Q: How can a minibinder cover a site where greasy side chains lie among charged ones and exposed backbone? The target is a cyclic nucleotide-binding domain-containing protein from Eubacteriales.

Target sequence: MDSREAAERARLAETFLFRGAPLEAVELARTDPRTLRQENGKGGVIYAPHAFRRCLGVVLEGRVQVNKGALIMSVLEPGDLFGAAALFNDRADYATTLTARAPCRVLLLPQALVEELMGRFPEVGRNYVAYLSGRICFLSGKIDALTAGSAERKVAQYLLSRLEGGWVELDCSAAGLARRLGVSRASLYRALDALAGGGFSGGRADGCRCFSRTRWNRIRKGRD

Starting binder: MRRISALGILRAVYRAGLGDSAMSEKAMREIAEEIKRAEEEDPEEYEEFMEILRRMAEEEVLV

Co-folded model of the target and the binder:
């Protein structure tokens, strides 16, 4: 038995899609004639906004870089999936560009094959639904944050628009900035205080997340 | 005078619920340059940049 085949089986079994599914489901995905295997040298394009396939992708070896314009958003590692949210929608373009960060090998499962897997193996269907349900829960929480944090949004947008050379230097008083942005001084100070908060907690995304709290009482008088 | 770093701004963007679509091409390039600097000079800053962006990509269904 090819050691590559054994590693491929293990990689697929660890994905969200095949979690708890019988080995037969993994083997169907691996051996079906519709399954595509793609190898890319460093810099090779896997998906782009106007050049993608409606396939669920699995990184088997190497690393795949995810870009939005000049910005690297993430790096996919062996066992990571891509294309799941795009597989069953009718959008004309893909949201990002996926390129090989190092020589890589990917497995591409076309939409029709994924449909068959879901139909034949209920575990696969349940896993896919659970994934999408988690994204819905997360997005619902994000919508709540947008409605609650208008001052924070205005501050963040202002700072983004002035970012240059790695920094923004505030050249006006907190009171002046609050007037310019159309927010109360209290709201501004809470937003600026949130900038002093720590980074993310680690851990797996579960689709639901608490939103930023406003610390209205920390500094109502400003930092003058 | 107060100075706010690109990492601080990215935190603010994320906490405000703004996605990648709120970032202009210029802002993306500015952040990308700071990530390159951090990769060489400040591994902890680099890791925080990448963790924020990874979560944004997952949360915006960009993958």

A: It has to bury nonpolar surface while leaving polar groups with partners or water. All structures and outcomes here are computed, not measured. Each design changes the best binder so far, the incumbent, and is compared with it.

Q: Is Leu18 to His a gain, a loss or neutral for binding?

A: A predicted loss. This loop leucine rests against the target's Arg153, and with histidine the binder cannot be placed reliably. The more polar ring may suit arginine's hydrocarbon stem less well.

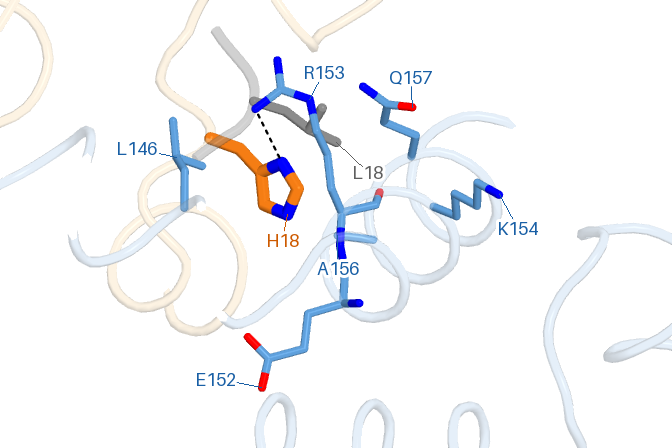
Leu18 to His near target Glu152, Arg153 and Ala156, with the old side chain gray, the new one orange and target residues blue. Here and below, any dashes link polar atoms that lie close in one sampled model; a bond that most other predictions lack is treated as absent in the text.

Q: True or false: Ala27 to Arg strengthens binding.

A: False; predicted binding gets much weaker. Ala27, in the second helix, just grazes the target's Leu160 and Leu163. The variant has no dependable pose, perhaps because a long, charged side chain fits poorly beside those leucines.

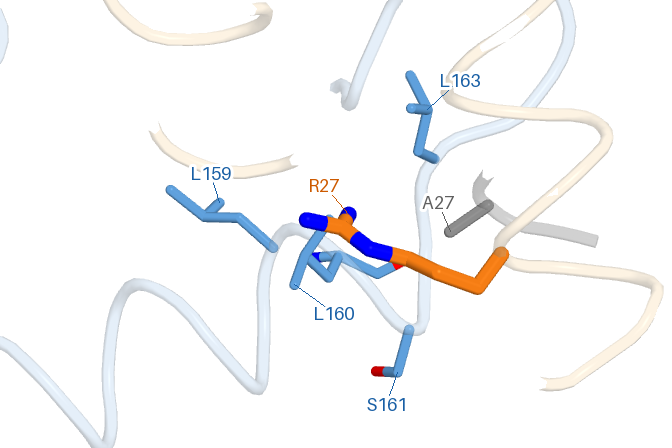
Ala27 to Arg, laid onto the earlier pose, near target Leu160 and Leu163.

Q: Is the Ile9 to Val design predicted to bind more strongly?

A: Yes, and it becomes the incumbent. From the first helix, isoleucine meets the target's Leu159, Leu160, Leu163 and Val168. Valine keeps Leu159 and Leu160, while binder Arg54 loses its backbone hydrogen bond to target Met73. Lost contacts do not explain a gain, though the smaller side chain may ease crowding.

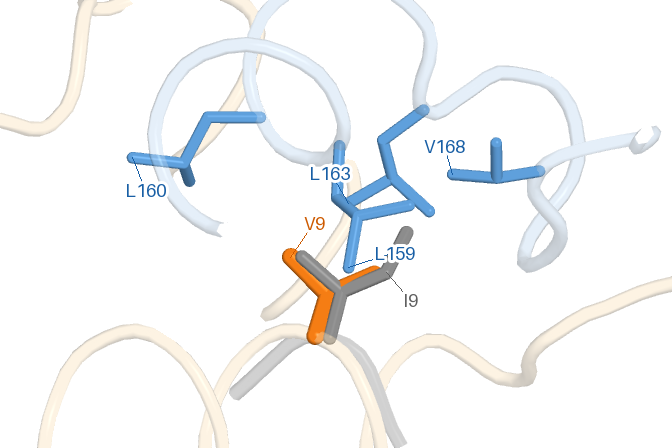
Ile9 to Val among target Leu159, Leu160, Leu163 and Val168.

Q: What would you expect from Gly19 to Glu?

A: Expect roughly unchanged binding, so the incumbent stays. The loop glycine brushes the target's Lys142, but glutamate finds no lasting partner despite its opposite charge. Binder Leu18 gains contact with target Ala156, and binder Arg54 regains its backbone bond, without evident benefit.

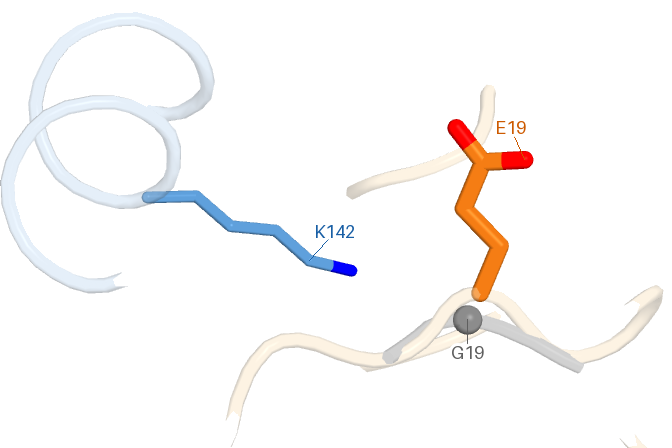
Gly19 to Glu near target Lys142.

Q: How would you label Tyr46 to Phe: gain, loss or neutral?

A: Neutral in the prediction, and not kept. This third-helix tyrosine lies against the target's Arg220. Without the hydroxyl, the ring has no stable contact and the binder shifts, suggesting that the contact contributes little.

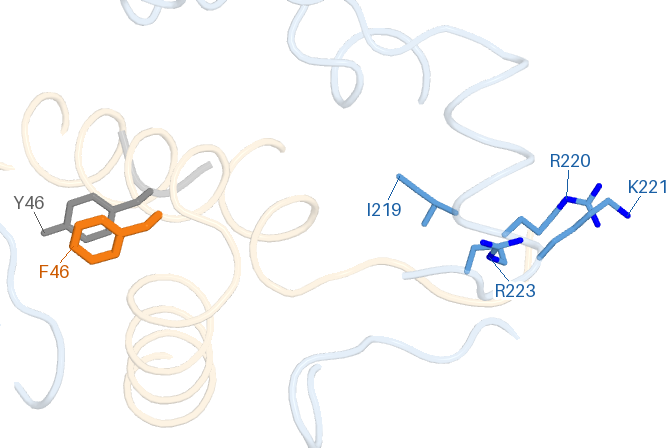
Tyr46 to Phe near target Ile219 and Arg220.

Q: True or false: Met28 to Glu with Glu30 to Met strengthens binding.

A: False; modelled binding weakens. Met28 lies against the target's Lys68 and Leu71, and glutamate holds neither. Methionine at 30 still touches target Leu163 and Glu164 and removes a like-charge pairing with the latter, but forfeits hydrogen bonds to the backbone of target Gly165 and Gly166. The pose shifts, and binder Asp20 loses its salt bridge to target Lys68. Either change could be responsible.

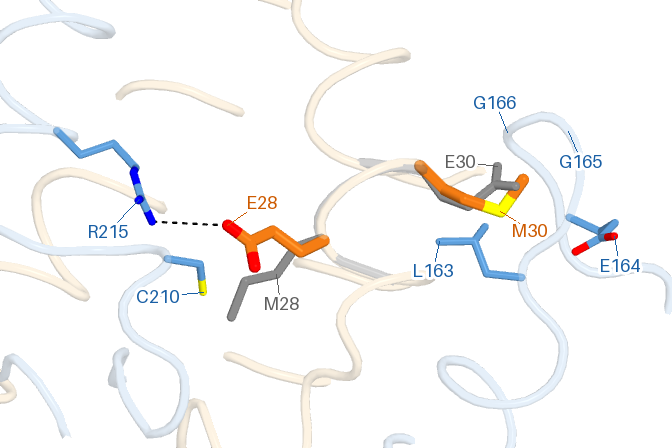
Glu30 to Met and Met28 to Glu, with the old binder laid onto the new pose, showing target Leu163 through Gly166.

Q: Is Glu48 to Trp predicted to tighten binding?

A: No, it appears comparable, and the incumbent stands. Glutamate touches the target's Phe200, whereas tryptophan meets its Phe211 in a shifted pose. Binder Arg3 gains a salt bridge to target Glu169, but the rearrangement seems an even trade.

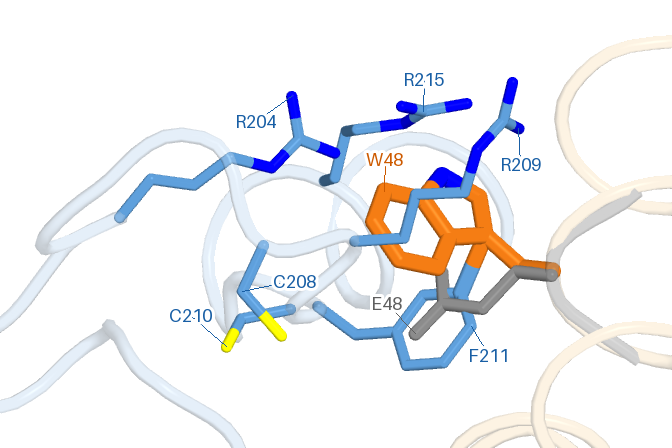
Glu48 to Trp, with the old binder laid onto the new pose, near target Cys210 and Phe211.

Q: What should happen with Arg2 to Val?

A: Expect about the same binding, so Arg2 stays. Either residue hydrogen-bonds backbone to backbone with the target's Leu170, which needs no particular side chain. Valine also nestles against that leucine, but the pose shifts and the binder's tail loses contacts with target Val66, Ala85 and Thr96.

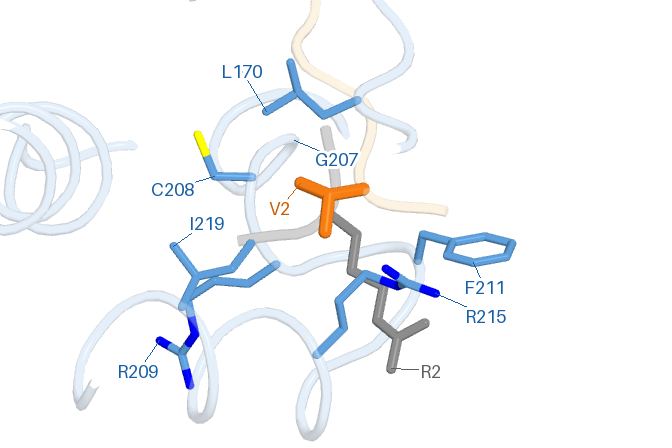
Arg2 to Val near target Leu170 and Phe211.

Q: Gain, loss or neutral for Gly17 to Ala with Ile35 to Glu?

A: A large predicted loss. Gly17 lightly touches the target's Lys142 and Leu146, and Ile35 its Leu71; the variant cannot be positioned with confidence. Alanine might strain the loop, or glutamate might bring charge against nonpolar surface, but the effects cannot be separated.

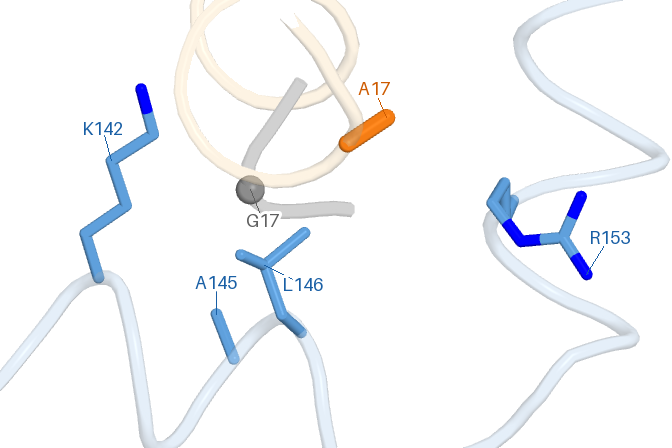
Gly17 to Ala, laid onto the earlier pose, near target Lys142 and Leu146.

Q: True or false: Glu60 to Asp strengthens binding.

A: False; computed binding is essentially unchanged, and Glu60 stays. Glutamate forms a salt bridge with the target's Lys142, while the shorter aspartate only skims its Arg135 and Leu139. The pose shifts and binder Val63 trades target Val66 for Tyr94. That bridge appears dispensable here.

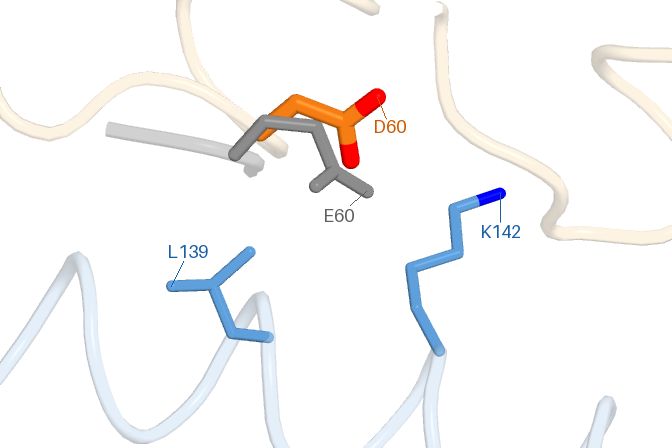
Glu60 to Asp near target Leu139 and Lys142.

Q: Is the Ile35 to Gln design predicted to bind more strongly?

A: Yes, and it becomes the incumbent, retaining Val9. Isoleucine scarcely reaches the target's Leu71. Glutamine lies against target Ile72 and hydrogen-bonds to its backbone, so a neutral amide plausibly suits this strand edge. As the pose shifts, binder Glu39 gains a salt bridge to target Arg101, and binder Met50 meets target Ile72 and Ser74.

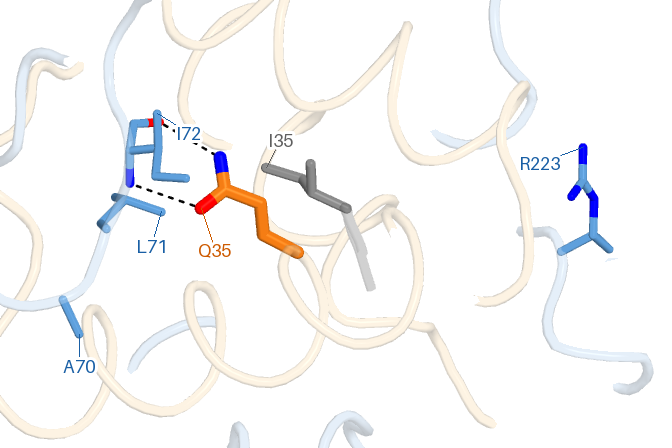
Ile35 to Gln beside target Ala70, Leu71 and Ile72.

Q: What would you expect from Ala6 to Gln?

A: Expect much weaker binding, most likely. Ala6, starting the first helix, tucks against the target's Leu163 and Gly166 and shares a backbone hydrogen bond with that glycine. Glutamine leaves no trustworthy pose, probably because it prevents so close an approach.

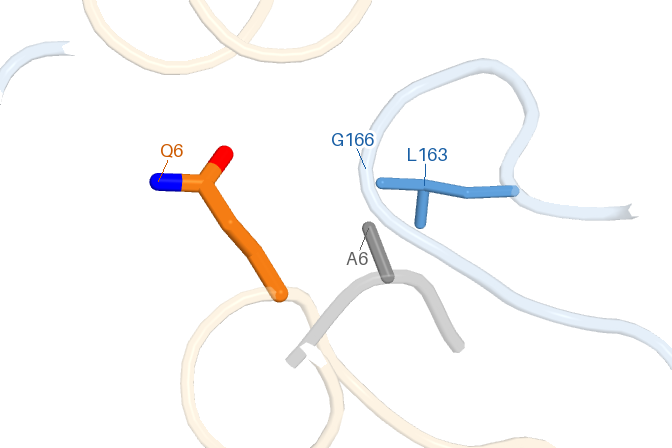
Ala6 to Gln beside target Leu163 and Gly166.

Q: Which label fits Arg2 to Ser with Ala16 to Tyr?

A: A large loss in predicted binding. Serine keeps the backbone bond to target Leu170 and swaps contact with target Arg220 for Leu170 and Phe211. Ala16 touches target Glu152; tyrosine adds the target's Ala156, Ala191 and Leu195, hydrogen-bonding to the Ala191 backbone. However, binder Glu34, Met50 and Leu53 lose contacts. The bulky ring may disturb the wider fit, though neither change is isolated.

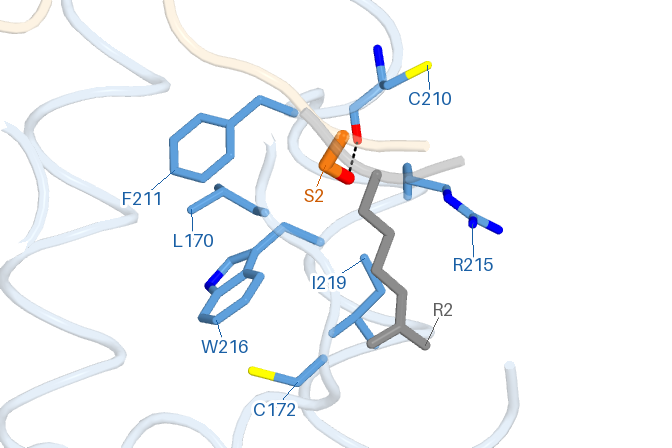
Arg2 to Ser near target Leu170 and Phe211.

Q: True or false: Ala16 to Gln strengthens binding.

A: False; it is predicted to weaken. Glutamine keeps alanine's contact with the target's Glu152 and adds its Arg153, but binder Glu59 loses a salt bridge to target Lys142. As with tyrosine, extra bulk may cost contacts elsewhere.

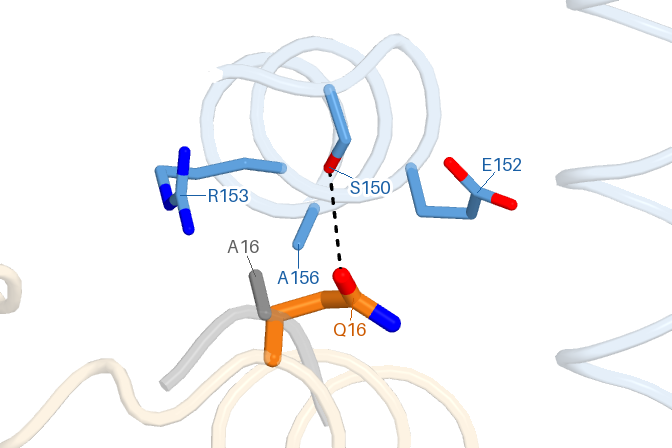
Ala16 to Gln beside target Glu152 and Arg153.

Q: Is Arg11 to Asn with Gln35 to Leu predicted to bind more strongly?

A: No, it is predicted to bind far more weakly. Position 11 only grazes the target's Leu195 with either residue. Leucine's side chain cannot hydrogen-bond to target Ile72 and finds no steady partner, while binder Met28 and Ala32 lose contacts in a shifted pose. The missing Gln35 amide is a plausible cause, but Asn11 may contribute.

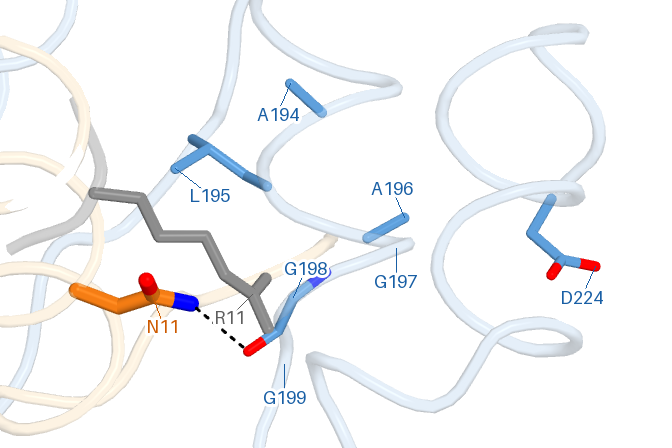
Arg11 to Asn near target Leu195 and Gly198.

Q: What would you expect from Arg15 to Leu with Val61 to Gly?

A: Expect stronger binding, probably; this design becomes the incumbent. Arginine touches the target's Ala194, whereas leucine meets its Leu195, a good nonpolar match. Glycine largely gives up valine's contacts with target Ala85 and Arg135, while binder Leu62 settles against target Thr96. Better helix packing, a more flexible tail, or both could account for it.

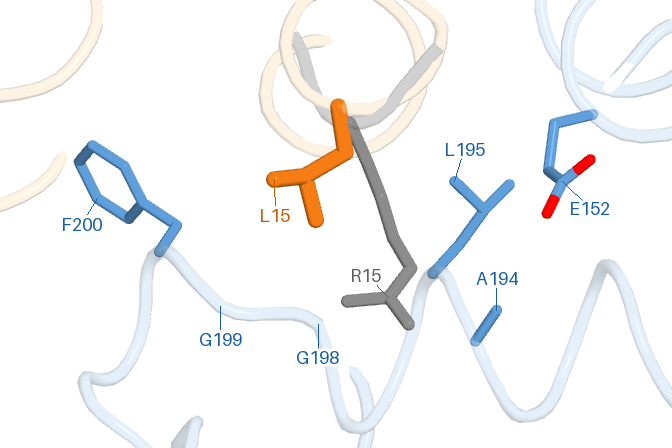
Arg15 to Leu beside target Ala194 and Leu195.

Q: Is Ala6 to Tyr a gain, a loss or neutral?

A: A large predicted loss. Alanine's snug fit against the target's Leu163 and Gly166 gives way to an uncertain pose. Since glutamine fares similarly, size is the likely obstacle.

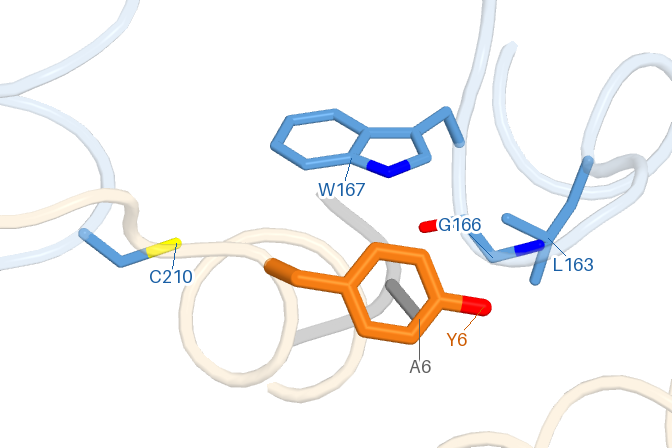
Ala6 to Tyr, laid onto the earlier pose, near target Leu163, Gly166 and Trp167.

Q: Which design ranks best overall?

A: The one carrying Ile9 to Val, Arg15 to Leu, Ile35 to Gln and Val61 to Gly. It ranks far above the start, with a confidently predicted interface.

Its sequence: MRRISALGVLRAVYLAGLGDSAMSEKAMREIAEEQKRAEEEDPEEYEEFMEILRRMAEEEGLV

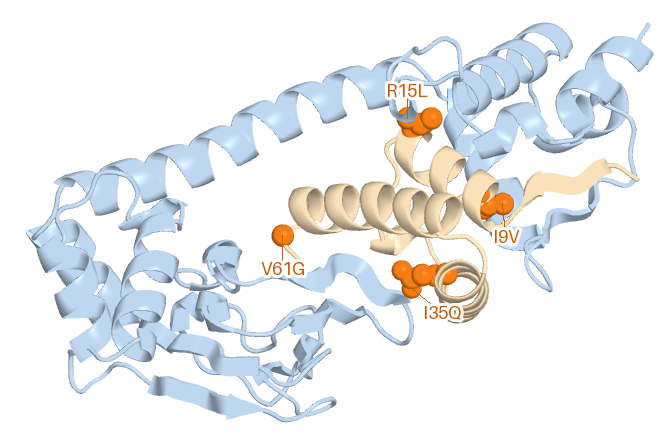
The whole final complex, with the target pale blue, the binder pale orange and side chains that differ from the start as orange spheres.

Q: What does this target want from a binder?

A: The predictions favor backbone pairing from binder positions 2, 4 and 6 to the target's Leu170, Val168 and Gly166. Beside it, aliphatic side chains at binder positions 4, 9, 13 and 15 cover target Leu159, Leu160 and Leu195, with valine preferred to isoleucine at 9. Along the target's Leu71 to Ser74 strand, they favor a backbone-binding amide at binder position 35, with nonpolar packing from 50 and 53. The best model also pairs binder Asp20, Lys26, Glu39 and Glu59 with target Lys68, Glu164, Arg101 and Lys142, respectively.

The predictions argue against enlarging the binder's alanines at 6, 16 and 27, putting histidine in place of Leu18, or swapping the methionine and glutamate at 28 and 30. Where the binder already sits close, they favor a small side chain, even if a larger one would touch more of the target.